The starting design was an antibody Fv set against a winged helix-turn-helix domain-containing protein from Bacilli, with loops from both chains gathered around one target tryptophan. All structures and binding outcomes here were computed, not measured.

Target: MAKLETTTLNLTNAEFDILSLLIDNPSRALSKKTIYEKVWHGTYYGDDNTISVHISNIRKKISVVTEEEYIKTVWGIGFMLI

Starting design: VH: EVQLVESGGGLVQPGGSLRLSCAASGFTFSSYHIHWVRQAPGKGLEWVAAIDPKFGSTYYADSVKGRFTISADTSKNTAYLQMNSLRAEDTAVYYCSRSSDNDSFDVWGQGTLVTVSS VL: DIQMTQSPSSLSASVGDRVTITCRASQDTDGSVAWYQQKPGKAPKLLIYSNSNLQSGVPSRFSGSRSGTDFTLTISSLQPEDFATYYCQQVYGGSATFGQGTKVEIK

Folding the sequences together gives this model.
């Protein structure tokens, strides 16, 4: 169960795993490939838009609680917790 | 209606400067990266620069590093490309576009022509 | 830096033909490619993103695929409005690279 500012975030299992991975790798941009292979334990072929959709959903759920940004896109590299 | 409109193109001498503007409307400006992509007459597309308006991160093609500066004013929903030390090979139509996290350019402006000539 | 080598540079085809355009990346990355259509005097239009995903409003005769570092745009049955120049594009390492373009002309 994930919390933000004492509020419980209602994350799916995939969303929770992605956010946990970003939390465990502070100050590092993780590629879509890295996130996919760590969370789904399979090969990333670049044709799965799942990571972008999940990041968007996590951002939406966070935005209900706060205006602060927590996930940064690093263009051409990946996603990073800030 | 999601829209990007470029302006500021024109004729300039080599070594001169020009500033392009890209006015955005119909979407949350800070949620997308804004790009400049250029096309020399009769040639293909060349990516030039990008900005993340939310965090201010900037990215440049090697061909323009040190000469061009991309910026954004979120209060005006506008991105800018300051072009200095212009060369003949910078002559092109300059398009503004946006990208999302799927790394594609889904919205483009009409383009603005920059001509660098003596 | 990624180079995107697009082939052919031009082709002539008839309405109803199956058209295939290939783009080869100079190295294996995350393998995510987008495809664009551009008509003379117009801005490019996104057709395909993430190798094989059809952009909203794009006809289903357009499709994309990947095999290793080879990426393919296919038009299953060419229509009069499809005569244009097509570009592939990839993002890697904080930059974007386009292929050289393929001009599709009516035979």
């Amino acid at each position: 169960m994930a919390k933000l500012e004492t509020t419980t975030l209602n994350l799916t299992n995939a969303e929770f795993d992605i956010l946990s991975l970003l939390i465990d790798n502070p100050s590092r941009a993780l590629s879509k490939k890295t996130i996919y292979e760590k969370v789904w334990h399979g090969t990333y072929y670049g044709d799965d838009n799942t990571i972008s959709v999940h990041i968007s959903n996590i951002r939406k759920k966070i935005s209900v609680v706060t205006e602060e940004e927590y996930i940064k896109t690093v263009w051409g590299i990946g996603f990073m917790l800030i | 209606e999601v829209q990007l409109v470029e302006s500021g193109g024109g004729l300039v001498q080599p070594g001169g400067s020009l500033r392009l503007s890209c006015a955005a409307s119909g979407f949350t400006f800070s949620s997308y990266h804004i790009h400049w992509v250029r096309q020399a007459p009769g040639k293909g597309l060349e990516w030039v620069a990008a900005i993340d308006p939310k965090f201010g991160s900037t990215y440049y093609a090697d061909s323009v590093k040190g000469r061009f500066t991309i910026s954004a004013d979120t209060s005006k929903n506008t991105a800018y490309l300051q072009m200095n030390s212009l060369r003949a090979e910078d002559t092109a139509v300059y398009y503004c576009s946006r990208s999302s996290d799927n790394d594609s350019f889904d919205v483009w402006g009409q383009g603005t022509l920059v001509t660098v000539s003596s | 830096d990624i180079q995107m080598t697009q082939s052919p540079s031009s082709l002539s085809a008839s309405v109803g033909d199956r058209v295939t355009i290939t783009c080869r990346a100079s190295q294996d990355t995350d393998g995510s490619v987008a495809w664009y259509q551009q008509k003379p005097g117009k801005a490019p239009k996104l057709l395909i993103y993430s190798n094989s995903n059809l952009q909203s409003g794009v006809p289903s005769r357009f499709s994309g695929s990947r095999s290793g570092t080879d990426f393919t745009l296919t038009i299953s049955s060419l229509q009069p409005e499809d005569f244009a120049t097509y570009y592939c594009q990839q993002v890697y390492g904080g930059s974007a690279t386009f292929g050289q373009g393929t001009k599709v002309e009516i035979k």

Numbering runs sequentially along each chain, not by an antibody scheme. Target Trp75 lay among heavy-chain His33, His35, Tyr59, Ser99 and Phe105 and light-chain Val91. Heavy-chain Lys54, Asp101 and Asp103 formed salt bridges with target Glu69, Arg59 and Lys32, respectively, while the light chain hydrogen-bonded to the target backbone at Tyr45, Gly46, Trp75 and Gly76.

## Trial 1: Light-chain 91 and 94

Light-chain valine 91 to isoleucine and glycine 94 to asparagine: a predicted improvement on the starting design. In CDR-L3, Ile91 still rested against target Trp75, while Asn94 hydrogen-bonded to that residue's backbone and reached target Ile77. Heavy-chain Asp103 gained contact with Trp75 as heavy-chain Tyr59 lost it. The larger side chains may have fitted this loop more closely, and both were carried forward.

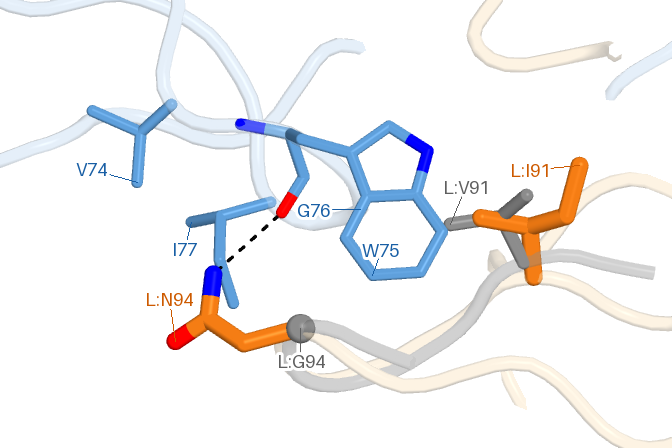
Light-chain valine 91 to isoleucine and glycine 94 to asparagine near target Trp75 and Ile77, with old side chains gray, new ones orange and target residues blue. These views use one predicted model apiece and draw its polar contacts as dashes; some don't hold up in repeat predictions, and the text doesn't count them.

## Trial 2: Light-chain 50 and 94

With light-chain serine 50 to lysine and asparagine 94 to leucine, the binder was predicted to bind far less avidly than the best design so far. No reliable pose emerged. Ser50 had only grazed target Gly46, Asp47 and Asn49, so a long lysine may have crowded that loop, although leucine also removed a hydrogen-bonding side chain.

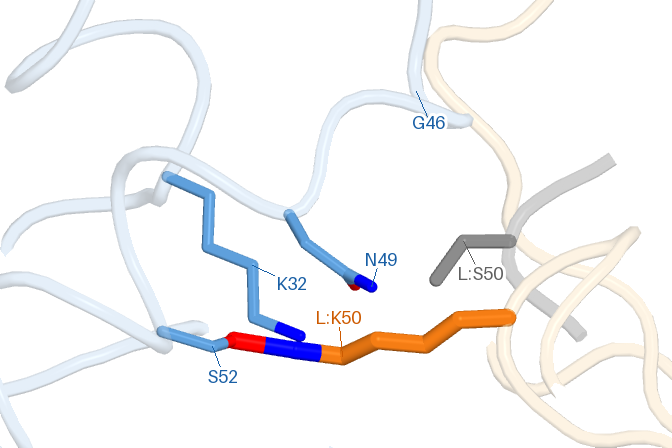
Light-chain serine 50 to lysine near target Lys32, Gly46 and Asn49.

## Trial 3: Heavy-chain 100, light-chain 30 and 49

Owing to heavy-chain serine 100 to leucine, with light-chain aspartate 30 to asparagine and tyrosine 49 to isoleucine, the modelled complex strengthened greatly. Direct contacts explained little: Leu100 had no steady partner, and the light-chain positions eased away from target Lys33 and Asn49. The loops perhaps resettled, since heavy-chain Asn102 gained a hydrogen bond to the target's Val74 backbone and, along with heavy-chain Tyr59, now pressed against Trp75. All three substitutions were kept.

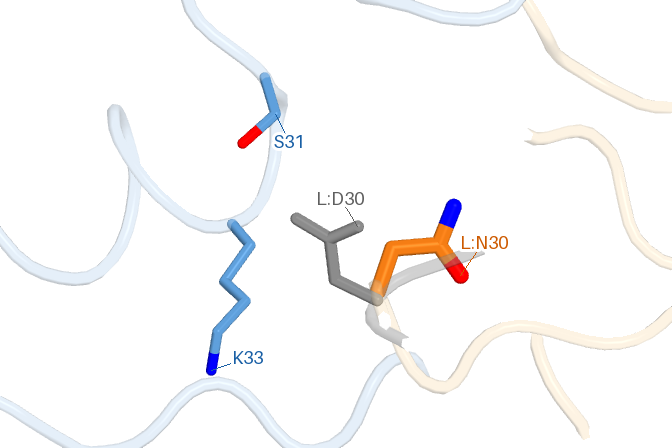
Light-chain aspartate 30 to asparagine near target Ser31 and Lys33.

## Trial 4: Heavy-chain 59, 99 and 103

If heavy-chain tyrosine 59 to phenylalanine, serine 99 to valine and aspartate 103 to threonine went ahead, the best design so far was expected to remain much the better binder. The variant could not be placed confidently. Tyr59 and Ser99 had bordered target Trp75, while Asp103 had paired with target Lys32, a salt bridge that neutral threonine could not supply.

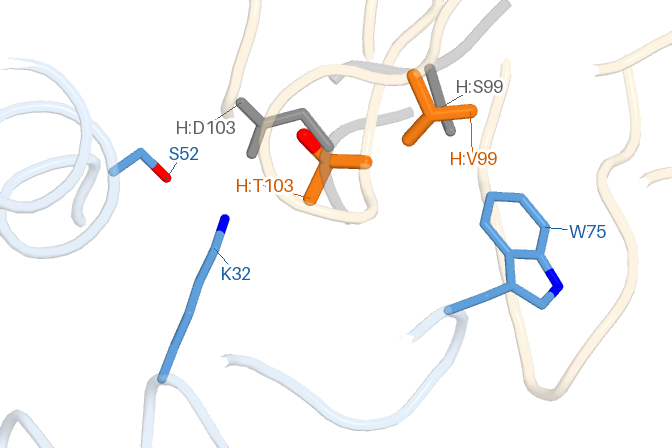
Heavy-chain aspartate 103 to threonine and serine 99 to valine near target Lys32, Ser52 and Trp75.

## Trial 5: Heavy-chain 55 and 57, light-chain 94

All told, the variant with heavy-chain phenylalanine 55 to tyrosine and serine 57 to threonine, plus light-chain asparagine 94 to glycine, bound far more weakly in the prediction. Tyr55 gained a hydrogen bond to target Glu69, but position 57 lost its bond to target Lys72. Gly94, lacking a side chain, merely brushed target Trp75 and Ile77.

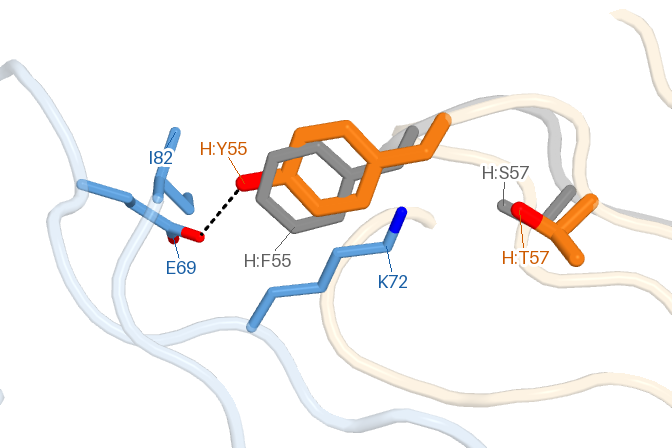
Heavy-chain phenylalanine 55 to tyrosine and serine 57 to threonine near target Glu69, Lys72 and Ile82.

## Trial 6: Heavy-chain 54 and 55, light-chain 96

Once heavy-chain lysine 54 to aspartate, heavy-chain phenylalanine 55 to leucine and light-chain alanine 96 to arginine were considered, binding was expected to fall sharply. The pose was uncertain. Aspartate plausibly repelled target Glu69, the lysine's former partner, while arginine brought bulk and charge to a spot against target Trp75.

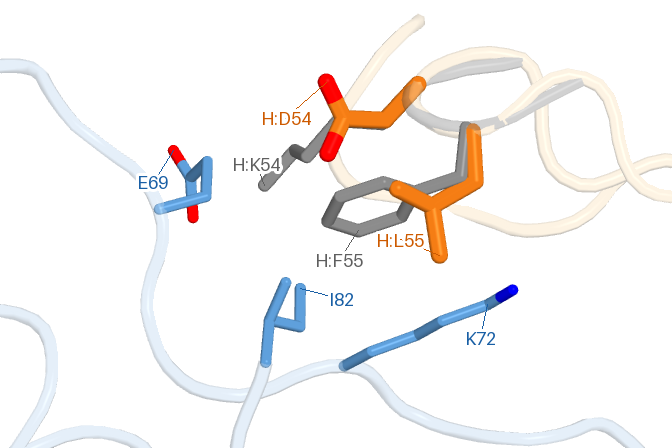
Heavy-chain lysine 54 to aspartate and phenylalanine 55 to leucine, laid onto the earlier pose near target Glu69, Lys72 and Ile82.

## Trial 7: Heavy-chain 101, light-chain 91 and 95

Heavy-chain aspartate 101 to glutamate, with light-chain isoleucine 91 to serine and serine 95 to proline: a large predicted regression, without a dependable pose. Asp101 in CDR-H3 had engaged target Arg59, Thr73 and Phe79, an arrangement the longer glutamate may have overshot. Serine also offered target Trp75 less hydrophobic surface, and proline could have distorted CDR-L3.

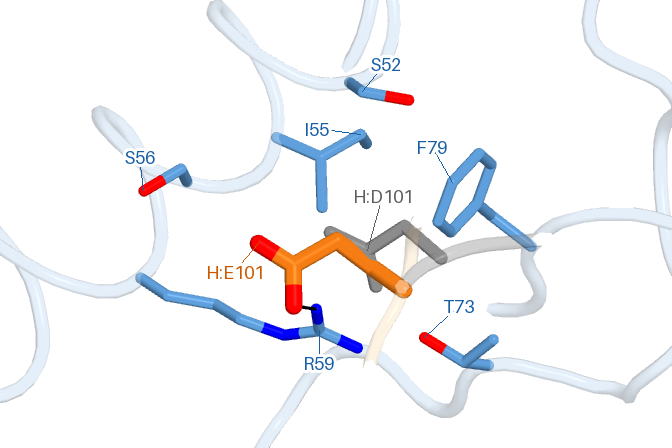
Heavy-chain aspartate 101 to glutamate near target Arg59, Thr73 and Phe79.

## Trial 8: Heavy-chain 55 and 102, light-chain 51

With heavy-chain phenylalanine 55 to methionine and asparagine 102 to isoleucine, plus light-chain asparagine 51 to serine, the binder was expected to hold the target much less tightly. Its placement was unresolved. Both asparagines had hydrogen-bonded to the target backbone, Asn102 at Val74 and Gly76, and Asn51 at Tyr45. Isoleucine's side chain could form no such bonds, and serine was perhaps too short.

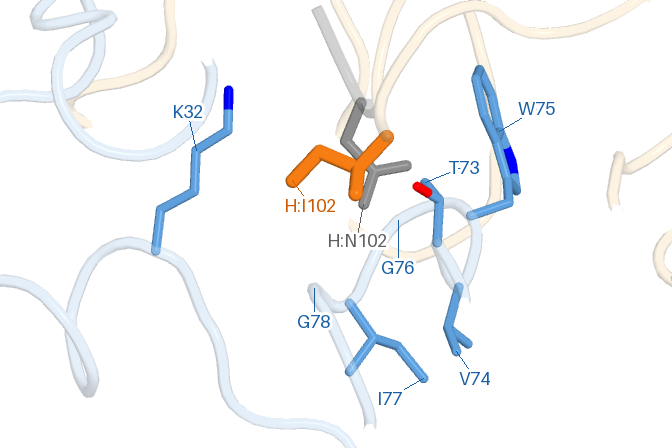
Heavy-chain asparagine 102 to isoleucine near target Val74, Trp75 and Gly76.

## Trial 9: Heavy-chain 33 and 54, light-chain 94

After heavy-chain histidine 33 to phenylalanine and lysine 54 to arginine, plus light-chain asparagine 94 to leucine, the modelled complex stayed about as strong. Phe33 still lay against target Thr73 and Trp75, and Arg54 kept the Glu69 salt bridge, though close to the target's like-charged Arg59. Leu94 retained a backbone bond to target Trp75 and contact with Ile77, hinting that lysine was the trouble in trial 2. None was carried forward.

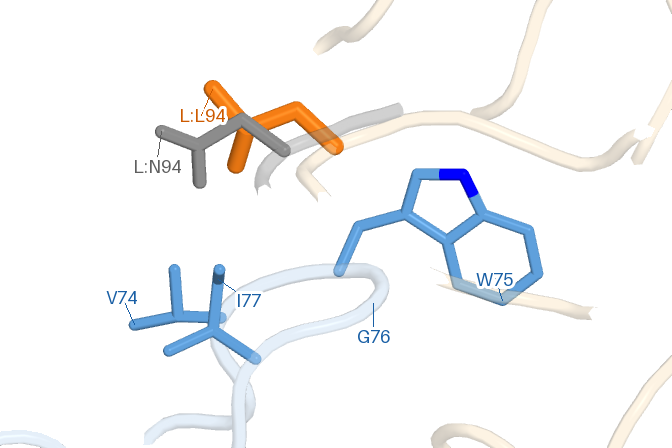
Light-chain asparagine 94 to leucine near target Trp75 and Ile77.

## Trial 10: Heavy-chain 52, 59 and 105

Had heavy-chain aspartate 52 to glutamate, tyrosine 59 to alanine and phenylalanine 105 to tyrosine gone ahead, predicted binding would have fallen far below the best design so far. No convincing pose was found. Both aromatic residues had flanked target Trp75, so removing one ring and adding a hydroxyl to the other may have spoiled its pocket.

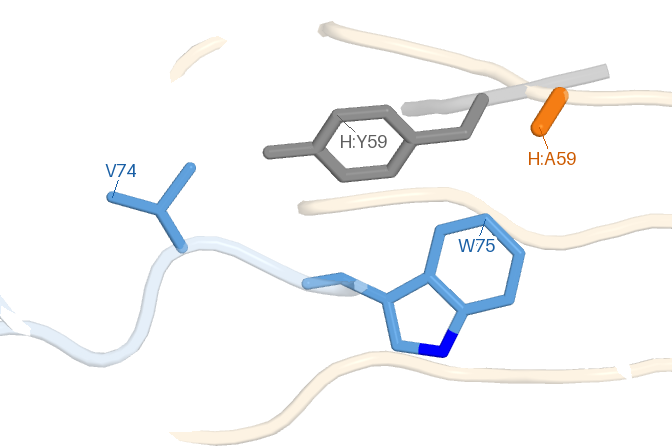
Heavy-chain tyrosine 59 to alanine near target Val74 and Trp75.

## Trial 11: Heavy-chain 52, light-chain 31

Overall, the variant with heavy-chain aspartate 52 to histidine and light-chain glycine 31 to asparagine was computed to bind far more weakly, with no clear pose. Asp52 had only skimmed target Lys72 and Thr73, and Gly31 target Tyr45 and Gly46, so the contacts left this result unexplained.

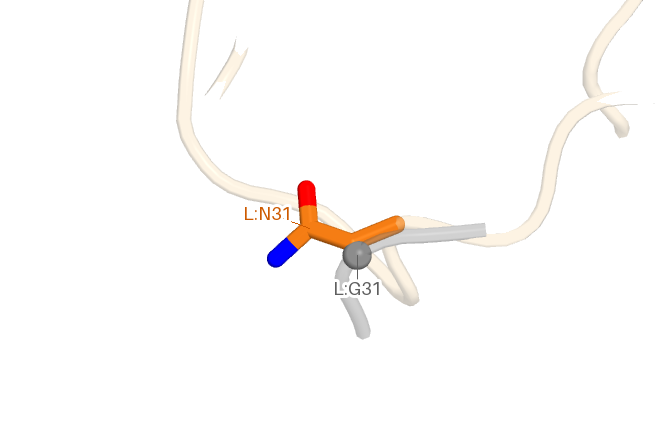
Light-chain glycine 31 to asparagine, with no target residue near enough to draw.

## Trial 12: Heavy-chain 33 and 55, light-chain 96

Once heavy-chain histidine 33 to methionine, heavy-chain phenylalanine 55 to histidine and light-chain alanine 96 to leucine were included, expected binding dropped steeply. No trustworthy placement remained. His33 and Ala96 had lined the pocket for target Trp75, which their replacements may have reshaped. Polar histidine perhaps also suited target Ile82 less well than phenylalanine.

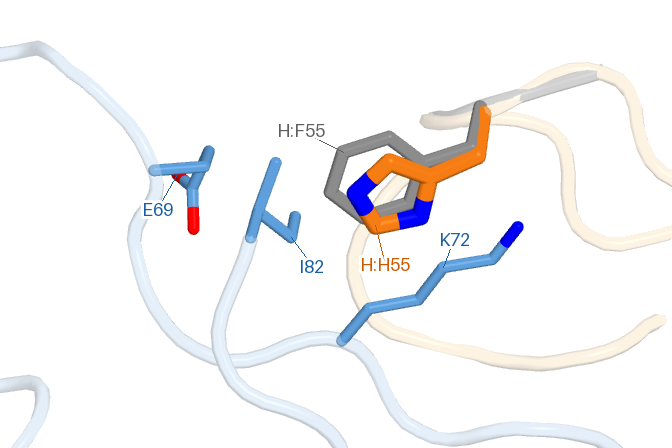
Heavy-chain phenylalanine 55 to histidine, laid onto the earlier pose near target Glu69, Lys72 and Ile82.

## Trial 13: Light-chain 29 and 51

Light-chain threonine 29 to lysine and asparagine 51 to phenylalanine: a large step back in predicted binding. Lys29 found no steady partner. Phe51 leaned on target Gly46 and Asp47 but lost the hydrogen bond to the Tyr45 backbone, suggesting that this loop preferred a polar partner. Heavy-chain Asn102 and Asp103 lost hydrogen bonds too.

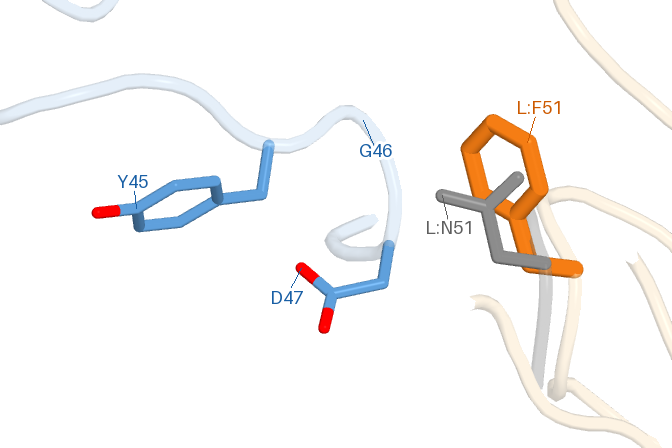
Light-chain asparagine 51 to phenylalanine near target Tyr45, Gly46 and Asp47.

## Trial 14: Light-chain 91, 93 and 96

With light-chain isoleucine 91 to leucine, glycine 93 to arginine and alanine 96 to tryptophan, the binder was predicted to bind far less avidly. It had no reliable pose. Gly93 had bonded backbone to backbone with target Gly76, and the other two had touched target Trp75, probably leaving little room for arginine or tryptophan.

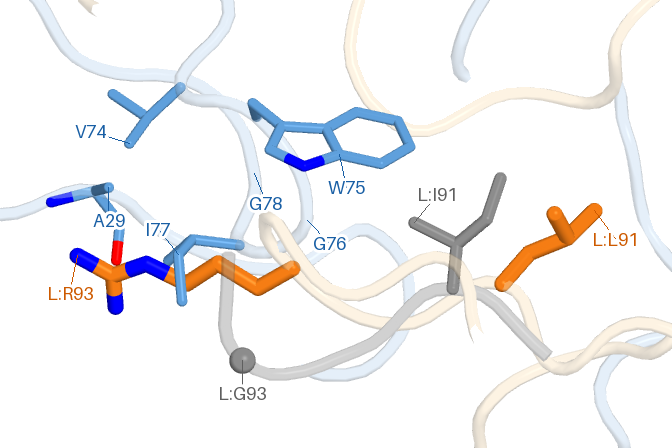
Light-chain glycine 93 to arginine and isoleucine 91 to leucine, laid onto the earlier pose near target Trp75 and Gly76.

## Trial 15: Heavy-chain 52, light-chain 95

Owing to heavy-chain aspartate 52 to glutamate and light-chain serine 95 to asparagine, the modelled complex weakened. Before and after, position 52 just grazed target Lys72 and Thr73, and position 95 target Trp75. Both side chains grew, but the contacts offered no clear cause.

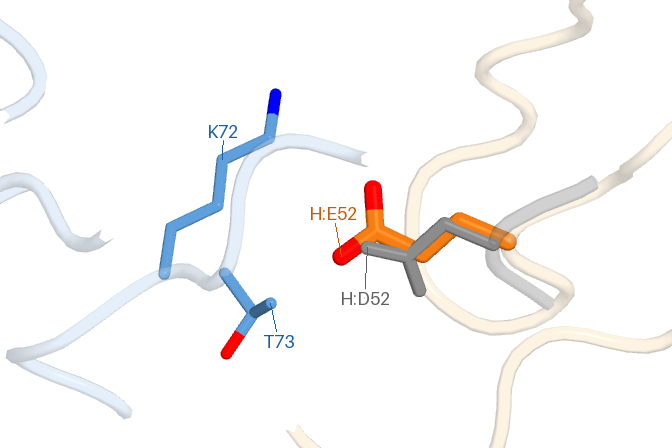
Heavy-chain aspartate 52 to glutamate near target Lys72 and Thr73.

## Trial 16: Light-chain 31, 32 and 92

If light-chain glycine 31 to lysine, serine 32 to glutamate and tyrosine 92 to methionine went ahead, the best design so far was predicted to remain by far the better binder. Lys31 hydrogen-bonded to the target's Gly76 backbone, Glu32 formed a salt bridge with target Lys32, and Met92 made no lasting contact. Heavy-chain Asn102, however, lost its bonds to target Val74 and Gly76, which may have outweighed those gains.

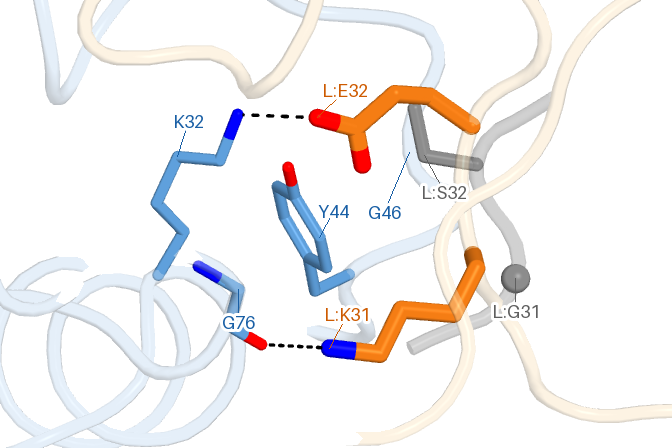
Light-chain glycine 31 to lysine and serine 32 to glutamate near target Lys32, Gly46 and Gly76.

## What the predictions favored

The best design overall came from trial 3 and was predicted to bind far better than the start, with a confidently modelled interface. It carried heavy-chain Leu100 and light-chain Asn30, Ile49, Ile91 and Asn94.

Final design: VH: EVQLVESGGGLVQPGGSLRLSCAASGFTFSSYHIHWVRQAPGKGLEWVAAIDPKFGSTYYADSVKGRFTISADTSKNTAYLQMNSLRAEDTAVYYCSRSLDNDSFDVWGQGTLVTVSS VL: DIQMTQSPSSLSASVGDRVTITCRASQDTNGSVAWYQQKPGKAPKLLIISNSNLQSGVPSRFSGSRSGTDFTLTISSLQPEDFATYYCQQIYGNSATFGQGTKVEIK

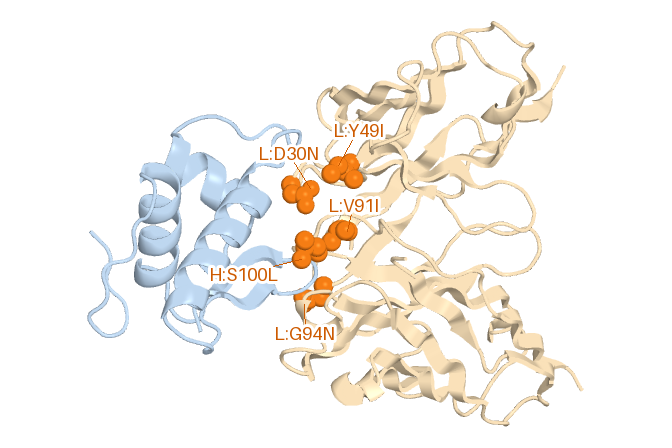
The final complex, with the target pale blue, the binder pale orange and side chains that differ from the start as orange spheres.

The predictions favored a snug pocket for target Trp75, built from rings at heavy-chain 33, 35, 47, 59 and 105 and aliphatic side chains at heavy-chain 50 and light-chain 91 and 96. Around it, they favored matched charges: heavy-chain aspartates 101 and 103 facing target Arg59 and Lys32, and a positive residue at heavy-chain 54 facing target Glu69, with heavy-chain Phe55 alongside. The target's loop backbones suited asparagine at heavy-chain 102 and light-chain 51 and glycine at light-chain 93, while light-chain 94 appeared to need a side chain reaching target Ile77.

Because substitutions always came in groups, these preferences remain inferences. With that caution, the predictions argued against crowding the tryptophan pocket, removing paired charges, or trading hydrogen bonds to the target's backbone for bulk or a new salt bridge.